Scientist: The target is a host attachment protein from an unclassified Caballeronia, possibly just one domain of it.

Target sequence: MTAITWVLAADGRRARIFETRGLALDLQQVEDIRNPALQAADSIDKGRDSFAKALASFLEESRLRHRFDRLRLAVEPEFLGALRERLSSETLKLVYEARSNEVSNVNVQDARR

Starting antibody Fv, numbered sequentially along each chain: VH: EVQLVESGGGLVQPGGSLRLSCAASGFDLDDYRMHWVRQAPGKGLEWVASIWAILDKTSYADSVKGRFTISADTSKNTAYLQMNSLRAEDTAVYYCARSDHLLLSYWGQGTLVTVSS VL: DIQMTQSPSSLSASVGDRVTITCRASQSIYNDLAWYQQKPGKAPKLLIYSASSLQSGVPSRFSGSRSGTDFTLTISSLQPEDFATYYCQQYYDTSWTFGQGTKVEIK

Predicted starting complex, target first:
Amino acid sequence: MTAITWVLAADGRRARIFETRGLALDLQQVEDIRNPALQAADSIDKGRDSFAKALASFLEESRLRHRFDRLRLAVEPEFLGALRERLSSETLKLVYEARSNEVSNVNVQDARR
Amino acid sequence: EVQLVESGGGLVQPGGSLRLSCAASGFDLDDYRMHWVRQAPGKGLEWVASIWAILDKTSYADSVKGRFTISADTSKNTAYLQMNSLRAEDTAVYYCARSDHLLLSYWGQGTLVTVSS
Amino acid sequence: DIQMTQSPSSLSASVGDRVTITCRASQSIYNDLAWYQQKPGKAPKLLIYSASSLQSGVPSRFSGSRSGTDFTLTISSLQPEDFATYYCQQYYDTSWTFGQGTKVEIK
């Protein structure tokens, strides 16, 4: 059985999701989401909080649809707290620490490109 | 208290256009995926369209692709369904709904659209 | 699209009866199935999610089960307020689809 791994590279402005199977290092970008609230005159804190809520719900929906077996968070430290606070306990159980020969080359800077 | 109030239904001729509104209260529309579900008289439920405004994601049933457009104005906390090129088979009660993680937990009262000559 | 085939289309039952409604998916949808109740002139109400989980506030006489692509809603002892139309819905695919409905009527 080949596990599907998602890597979330995100900050308060943008989230990108990369997918791979098993031990492959060939990451495929499956999502590229920009926070539209940062283009408005609204509060930056509200816009980041709403983005964290939406991302947590997107991950929960994706988990419920069986789109990934493991999740790595490559998330800017200041945004990570907001995101983790909103992740379900079931999604948090799938959060995976990096291991040798897995998705080790993706980091938070990939969200900024 | 979560409330969804649809408006904009009415009588329209085939080929005409109509815009439905769904005014949301008790929650921030930015935080949730919103949906339109319709029900023809005496018939079952049919999902029409969904929008997740903050993620800029929309989806449509095949029966309405190219004719209907779902949108949201987050400053007014309101979702919309623009219906163009209307057909007799589009006659239905149109419900606005909010999902909680894929589950349609909150529904409006519905607004009737009648497409007839 | 994933087709959801409900049966029966209607049934008549008495208060206290055990009622079973089935729904078949045209492909595997795992447990990504919900059941809704709708009374005349009202919006649908969510009863069951994930095939077998009861929504908050739903009486325990309602239950759901799955065998492969066959899903079942059971009302163990029918009550007067349970006379309604019931719909299954798959949420596995991004194109959500409902069954055609099952009307439960008083005998």

Colleague: All structures and outcomes here are computed predictions, with nothing measured in a lab.

Scientist: What does heavy-chain D30T/I54K do?

Colleague: D30 has no steady contact, while I54 rests against target P36 and S50. The pair is predicted to weaken binding sharply, so the starting design stays. No reliable pose emerges, though lysine may be a poor fit for a spot that holds a nonpolar side chain.

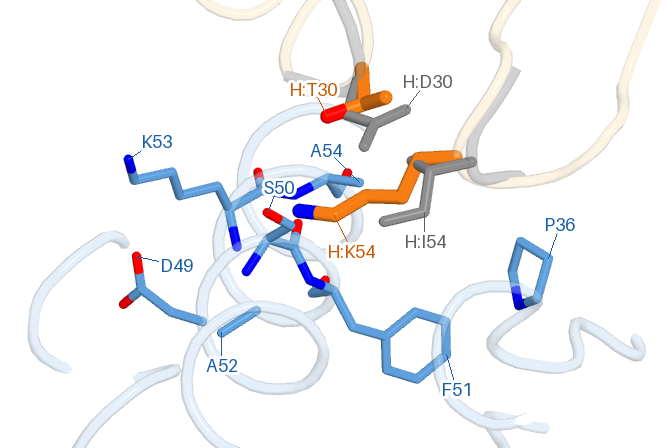
Heavy-chain D30T/I54K overlaid on the earlier pose near target P36, S50 and K53, with old side chains gray, new ones orange and target residues blue. The close-ups each come from a single predicted structure, whose polar contacts are dashed; only those that persist from model to model count as bonds in the text.

Scientist: And heavy-chain L102I/L104M?

Colleague: L102, in CDR-H3, lies against target E61, L64 and R65; L104 makes no lasting contact. This is predicted to strengthen binding and becomes the working design. I102 keeps the same partners and M104 stays off the target, so the contacts don't explain the gain.

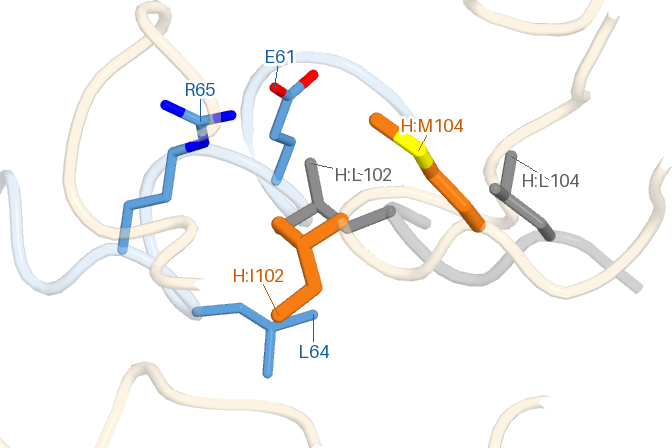
Heavy-chain L102I/L104M with target E61, L64 and R65.

Scientist: What about heavy-chain T58I with light-chain D32L?

Colleague: T58 has no regular partner, and D32 hydrogen-bonds to target H66. The substitutions are predicted to be advantageous, and both carry forward. L32 leans on target R65, as light-chain Y92 now does, and heavy-chain Y32 gains a hydrogen bond to target K53. Nonpolar cover for the arginine's long stem may help, although I58, still without contacts, could contribute.

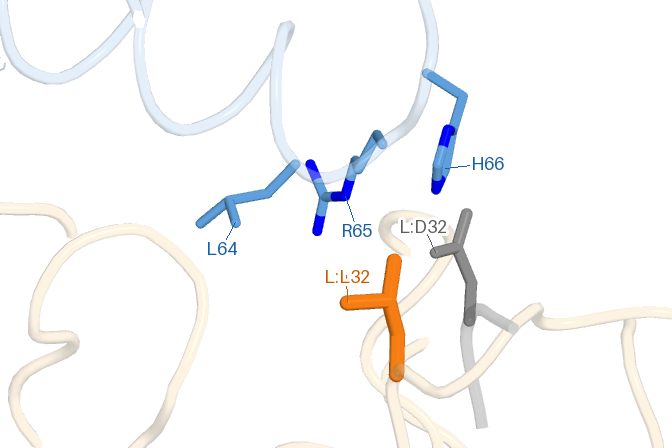
Light-chain D32L beside target L64, R65 and H66.

Scientist: Suppose we combine heavy-chain Y32T/R33A with light-chain D93T/T94K?

Colleague: Y32 has that bond to K53, and R33 forms a salt bridge with target E61. D93 and T94 only graze target R65. Predicted binding falls steeply, and the candidate is dropped. T32 and A33 lose hold of the target, the light-chain replacements remain peripheral, and heavy-chain D31 loses its salt bridge to K53. Removing those charge pairs is the likely cost.

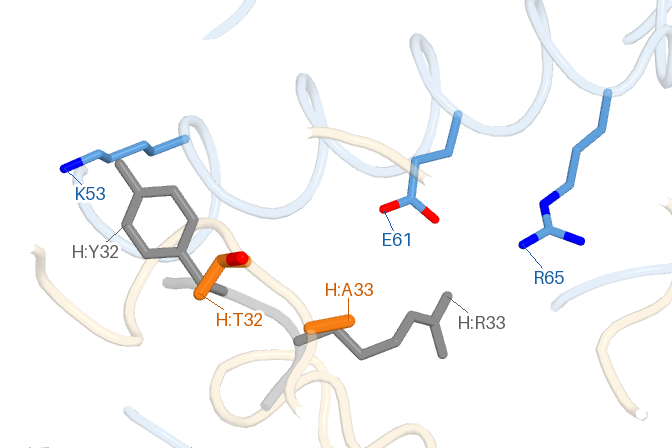
Heavy-chain Y32T/R33A with target K53, E61 and R65.

Scientist: How does heavy-chain W52F/A53P/S105D fare with light-chain W96Y?

Colleague: W52 spreads over target A54, S57, F58 and E61. A53 brushes target P36, W96 brushes R65, and S105 has no steady contact. The set is predicted to strengthen binding, making it the working design. F52 covers just A54 and S57, Y96 hydrogen-bonds to R65, and P53 and D105 stay clear. Heavy-chain R33 now hydrogen-bonds to S57 and lies along E61. Perhaps the smaller ring gives it room, but no substitution is isolated.

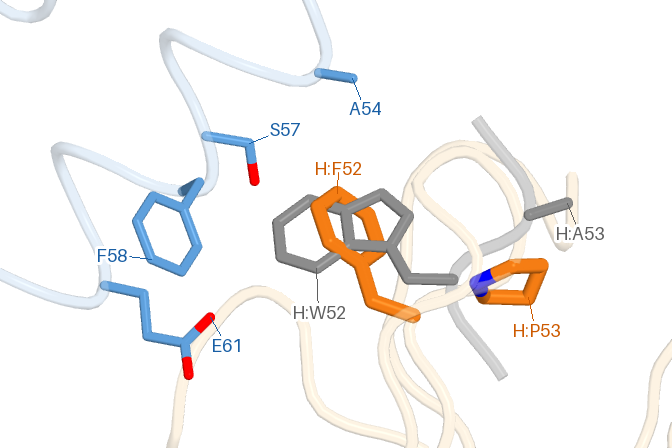
Heavy-chain W52F/A53P near target A54, S57, F58 and E61.

Scientist: Take heavy-chain R33V/L55F with light-chain Y91A/Y92M.

Colleague: R33 holds target S57 and E61, and L55 sits against target I33, F51 and A54. Both tyrosines hydrogen-bond through their backbones to target R65. The combination is predicted to be severely damaging and is discarded. F55 reaches more of the hydrophobic patch and A91 keeps its bond, but V33 and M92 hardly reach their partners. Extra packing apparently cannot replace the lost polar contacts.

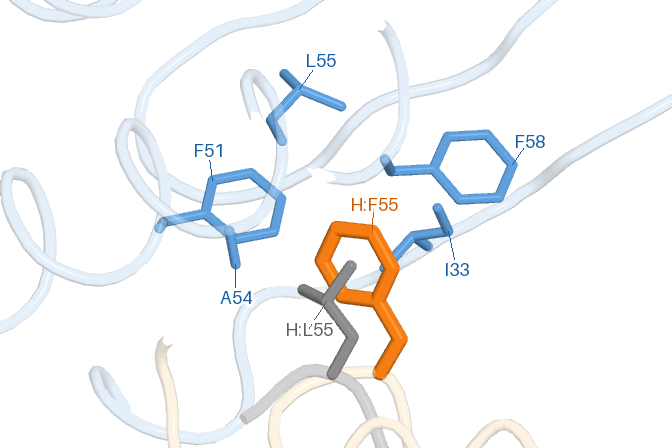
Heavy-chain L55F among target I33, F51, A54, L55 and F58.

Scientist: What happens with heavy-chain D31S/I102T?

Colleague: D31 pairs with target K53, and I102 covers target E61, L64 and R65. Binding is predicted to weaken, so the working design stands. S31 touches K53 without a charge to offer, and T102 retains only E61. Lost charge pairing and reduced nonpolar cover could both matter.

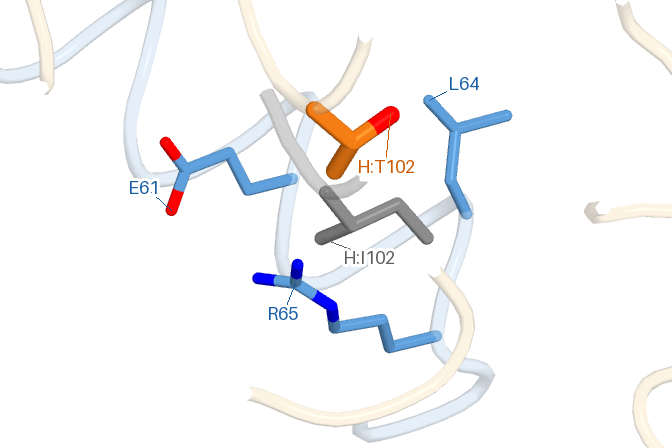
Heavy-chain I102T with target E61, L64 and R65.

Scientist: And heavy-chain D31Y/L55Y/K57R plus light-chain Y92W?

Colleague: D31 pairs with K53, L55 occupies the hydrophobic patch, and Y92 bonds to R65. K57 forms a salt bridge with target E31 and lies against target F58. A large loss of binding is predicted, and none is kept. Without a trustworthy pose, I can only suspect crowding from the larger side chains and the missing charge at 31.

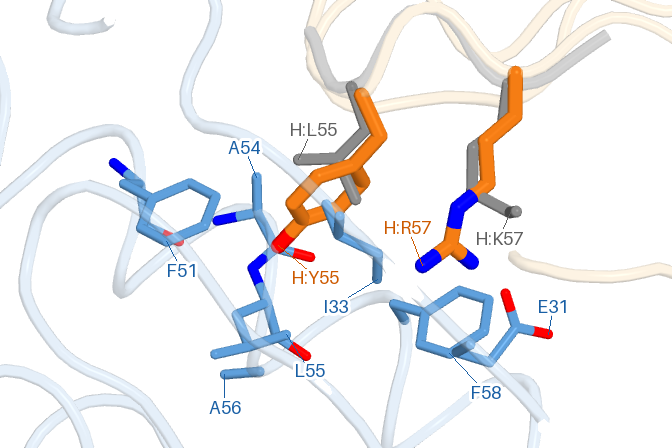
Heavy-chain L55Y/K57R overlaid on the earlier pose near target E31, I33, F51 and F58.

Scientist: What about heavy-chain R33M/I102L with light-chain L32S/Y96L?

Colleague: R33 grips target S57 and E61, I102 covers E61, L64 and R65, L32 skims L64 through H66, and Y96 bonds to R65. This is predicted to be highly damaging and goes no further. S32 finds the backbone of L64, but L102 loses that residue, M33 scarcely meets E61, and L96 disengages. Probably the nonpolar replacements suffer from lacking the polar tips of arginine and tyrosine.

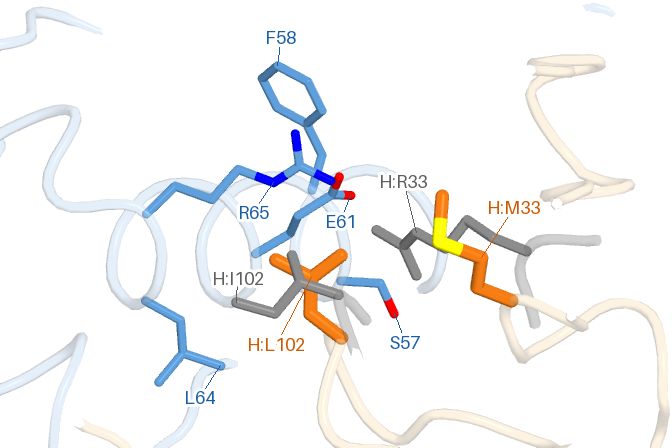
Heavy-chain R33M/I102L with target S57, E61, L64 and R65.

Scientist: How about heavy-chain H101K/I102Y?

Colleague: H101 lies along a target helix at S57, E60, E61 and L64, with I102 adjoining it. Predicted binding is much weaker, so we keep the working design. K101 retains only E60 and L64, forming no salt bridge, and Y102 only L64 and R65. Both lose E61, suggesting that shape matters more here than added charge or bulk.

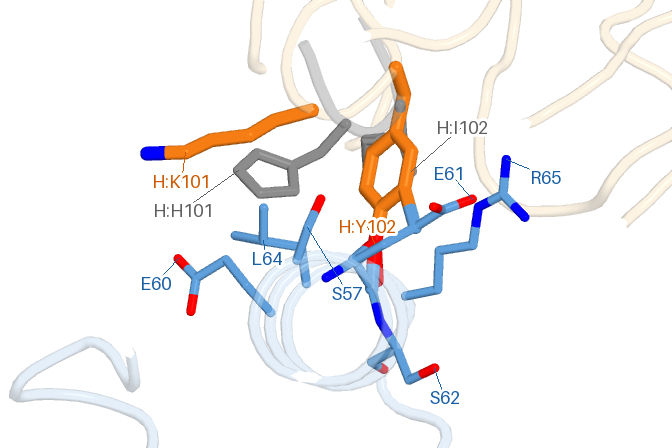
Heavy-chain H101K/I102Y along target S57, E60, E61, L64 and R65.

Scientist: What comes of heavy-chain D31G/L55I?

Colleague: D31 supplies the salt bridge to target K53, and L55 meets target I33, F51 and A54. The pair is predicted to weaken binding and is set aside. G31 makes a backbone hydrogen bond to target S57, while I55 trades A54 for F58. The missing acid is again a plausible cause, and heavy-chain R33 also loses its bonds to S57.

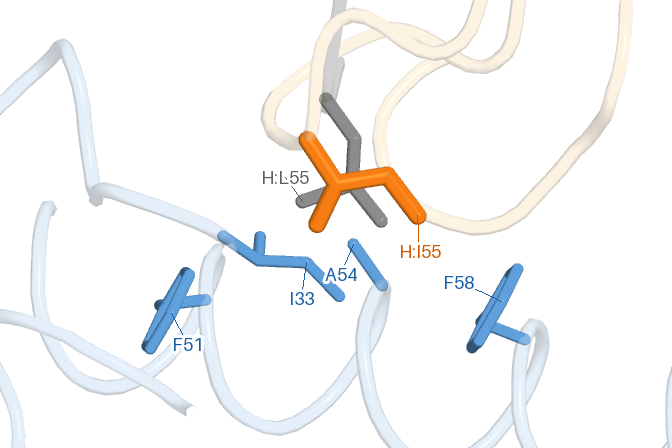
Heavy-chain L55I with target I33, F51, A54 and F58.

Scientist: Consider heavy-chain F52M/I102D.

Colleague: F52 rests on target A54 and S57, and I102 on E61, L64 and R65. The prediction is a drastic weakening of binding, so neither is retained. M52 shifts to S57 and F58. D102 gains a salt bridge to R65, but loses L64 and sits close to the like-charged E61, which may outweigh the new pairing.

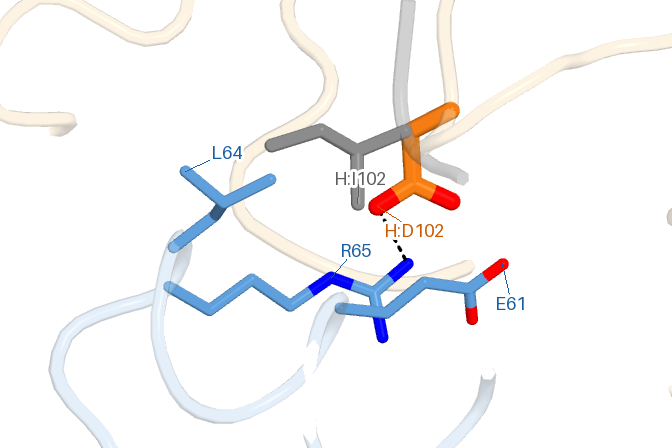
Heavy-chain I102D with target E61, L64 and R65.

Scientist: And light-chain L32K/Y92K?

Colleague: L32 lightly touches target L64, R65 and H66, while Y92 has its backbone bond to R65. These are predicted to be very damaging, leaving the working design unchanged. K32 lies against L64 and R65 and bonds to the L64 backbone, but K92 loses its bond. Added positive charge beside an arginine is probably unwelcome.

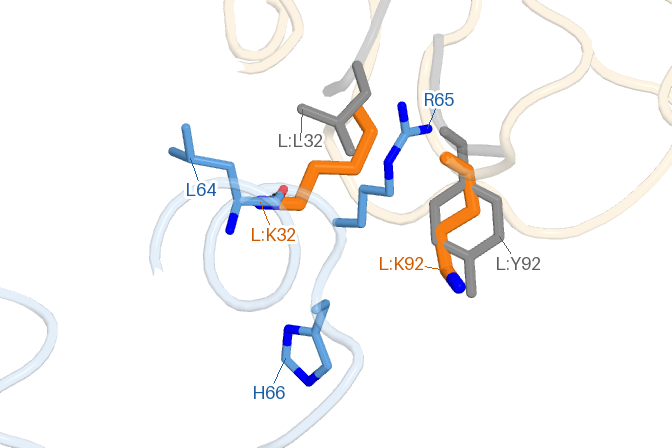
Light-chain L32K/Y92K beside target L64, R65 and H66.

Scientist: What does light-chain Y91D/T94Y do?

Colleague: Y91 bonds to target R65 through its backbone, and T94 only brushes that residue. Weaker binding is predicted, and we pass over it. D91 keeps the bond, and Y94 both touches and hydrogen-bonds to R65, so the local contacts don't explain the decline. Heavy-chain R33 loses its bonds to S57, which might contribute.

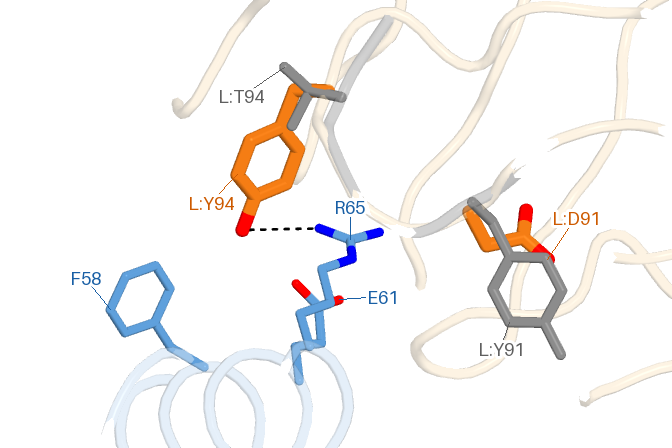
Light-chain Y91D/T94Y near target F58, E61 and R65.

Scientist: How about heavy-chain L55I with light-chain Y30H/Y91A/Y92Q?

Colleague: L55 sits in the hydrophobic patch, Y30 rests on target H66, and Y91 and Y92 bond to R65. The candidate is predicted to be damaging and isn't adopted. I55 again exchanges A54 for F58, H30 keeps H66, A91 keeps its bond, and Q92 bonds to the R65 backbone. The cause is unclear, though heavy-chain R33 again loses its S57 bonds and sits near the like-charged R65.

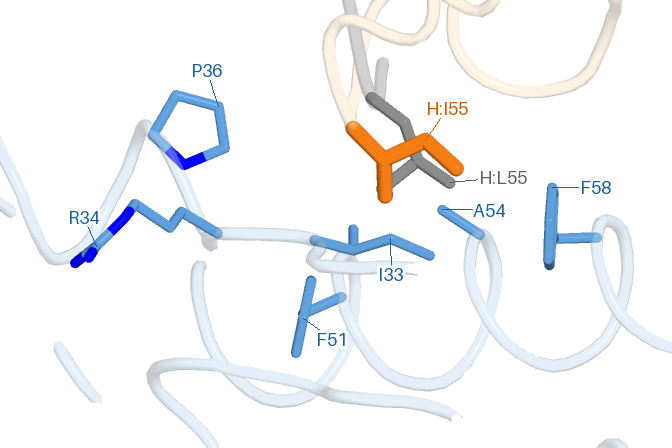
Heavy-chain L55I with target I33, F51, A54 and F58.

Scientist: And heavy-chain L29F with light-chain S95L?

Colleague: Neither old residue has a steady target contact. Together they are predicted to strengthen binding, and both join the working design. The new residues also stay off the target, but heavy-chain D28 gains a salt bridge to target K53. An indirect adjustment of CDR-H1 could be responsible.

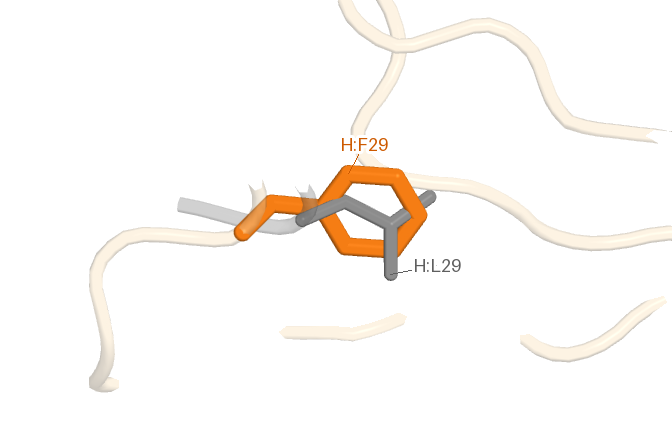
Heavy-chain L29F, with no target residue close enough to be drawn.

Scientist: Which design is best overall?

Colleague: That last one, predicted to bind far more strongly than the start. It carries heavy-chain L29F/W52F/A53P/T58I/L102I/L104M/S105D and light-chain D32L/S95L/W96Y.

Final sequence: VH: EVQLVESGGGLVQPGGSLRLSCAASGFDFDDYRMHWVRQAPGKGLEWVASIFPILDKISYADSVKGRFTISADTSKNTAYLQMNSLRAEDTAVYYCARSDHILMDYWGQGTLVTVSS VL: DIQMTQSPSSLSASVGDRVTITCRASQSIYNLLAWYQQKPGKAPKLLIYSASSLQSGVPSRFSGSRSGTDFTLTISSLQPEDFATYYCQQYYDTLYTFGQGTKVEIK

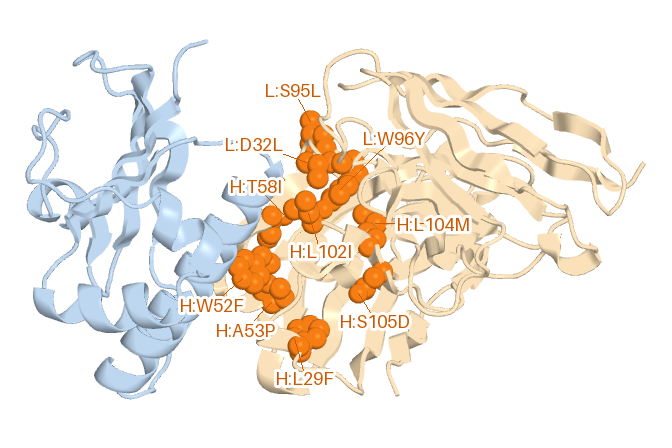
The final complex, with the target pale blue, the binder pale orange and side chains that differ from the start as orange spheres.

Scientist: So what does this target want from a binder?

Colleague: The predictions favor matched charges around a snug nonpolar core, bearing in mind that every substitution came with others. On the heavy chain, that means acids at 28 and 31 for target K53, arginine at 33 for S57 and E61, and lysine at 57 for E31. F52, I54 and L55 cover the patch around target I33, F51 and A54, while H101 and I102 fit the helix around E61 and L64. On the light chain, they favor Y30 against target H66, with backbone bonds from Y91 and Y92 and a hydrogen bond from Y96 surrounding target R65.

They disfavor removing heavy-chain D31 or R33, putting polar or bulky residues at heavy-chain 102, and adding lysines at heavy-chain 54 or near target R65. New contacts seem worthwhile only when the existing polar network survives, especially the hold of heavy-chain R33 on target S57 and E61.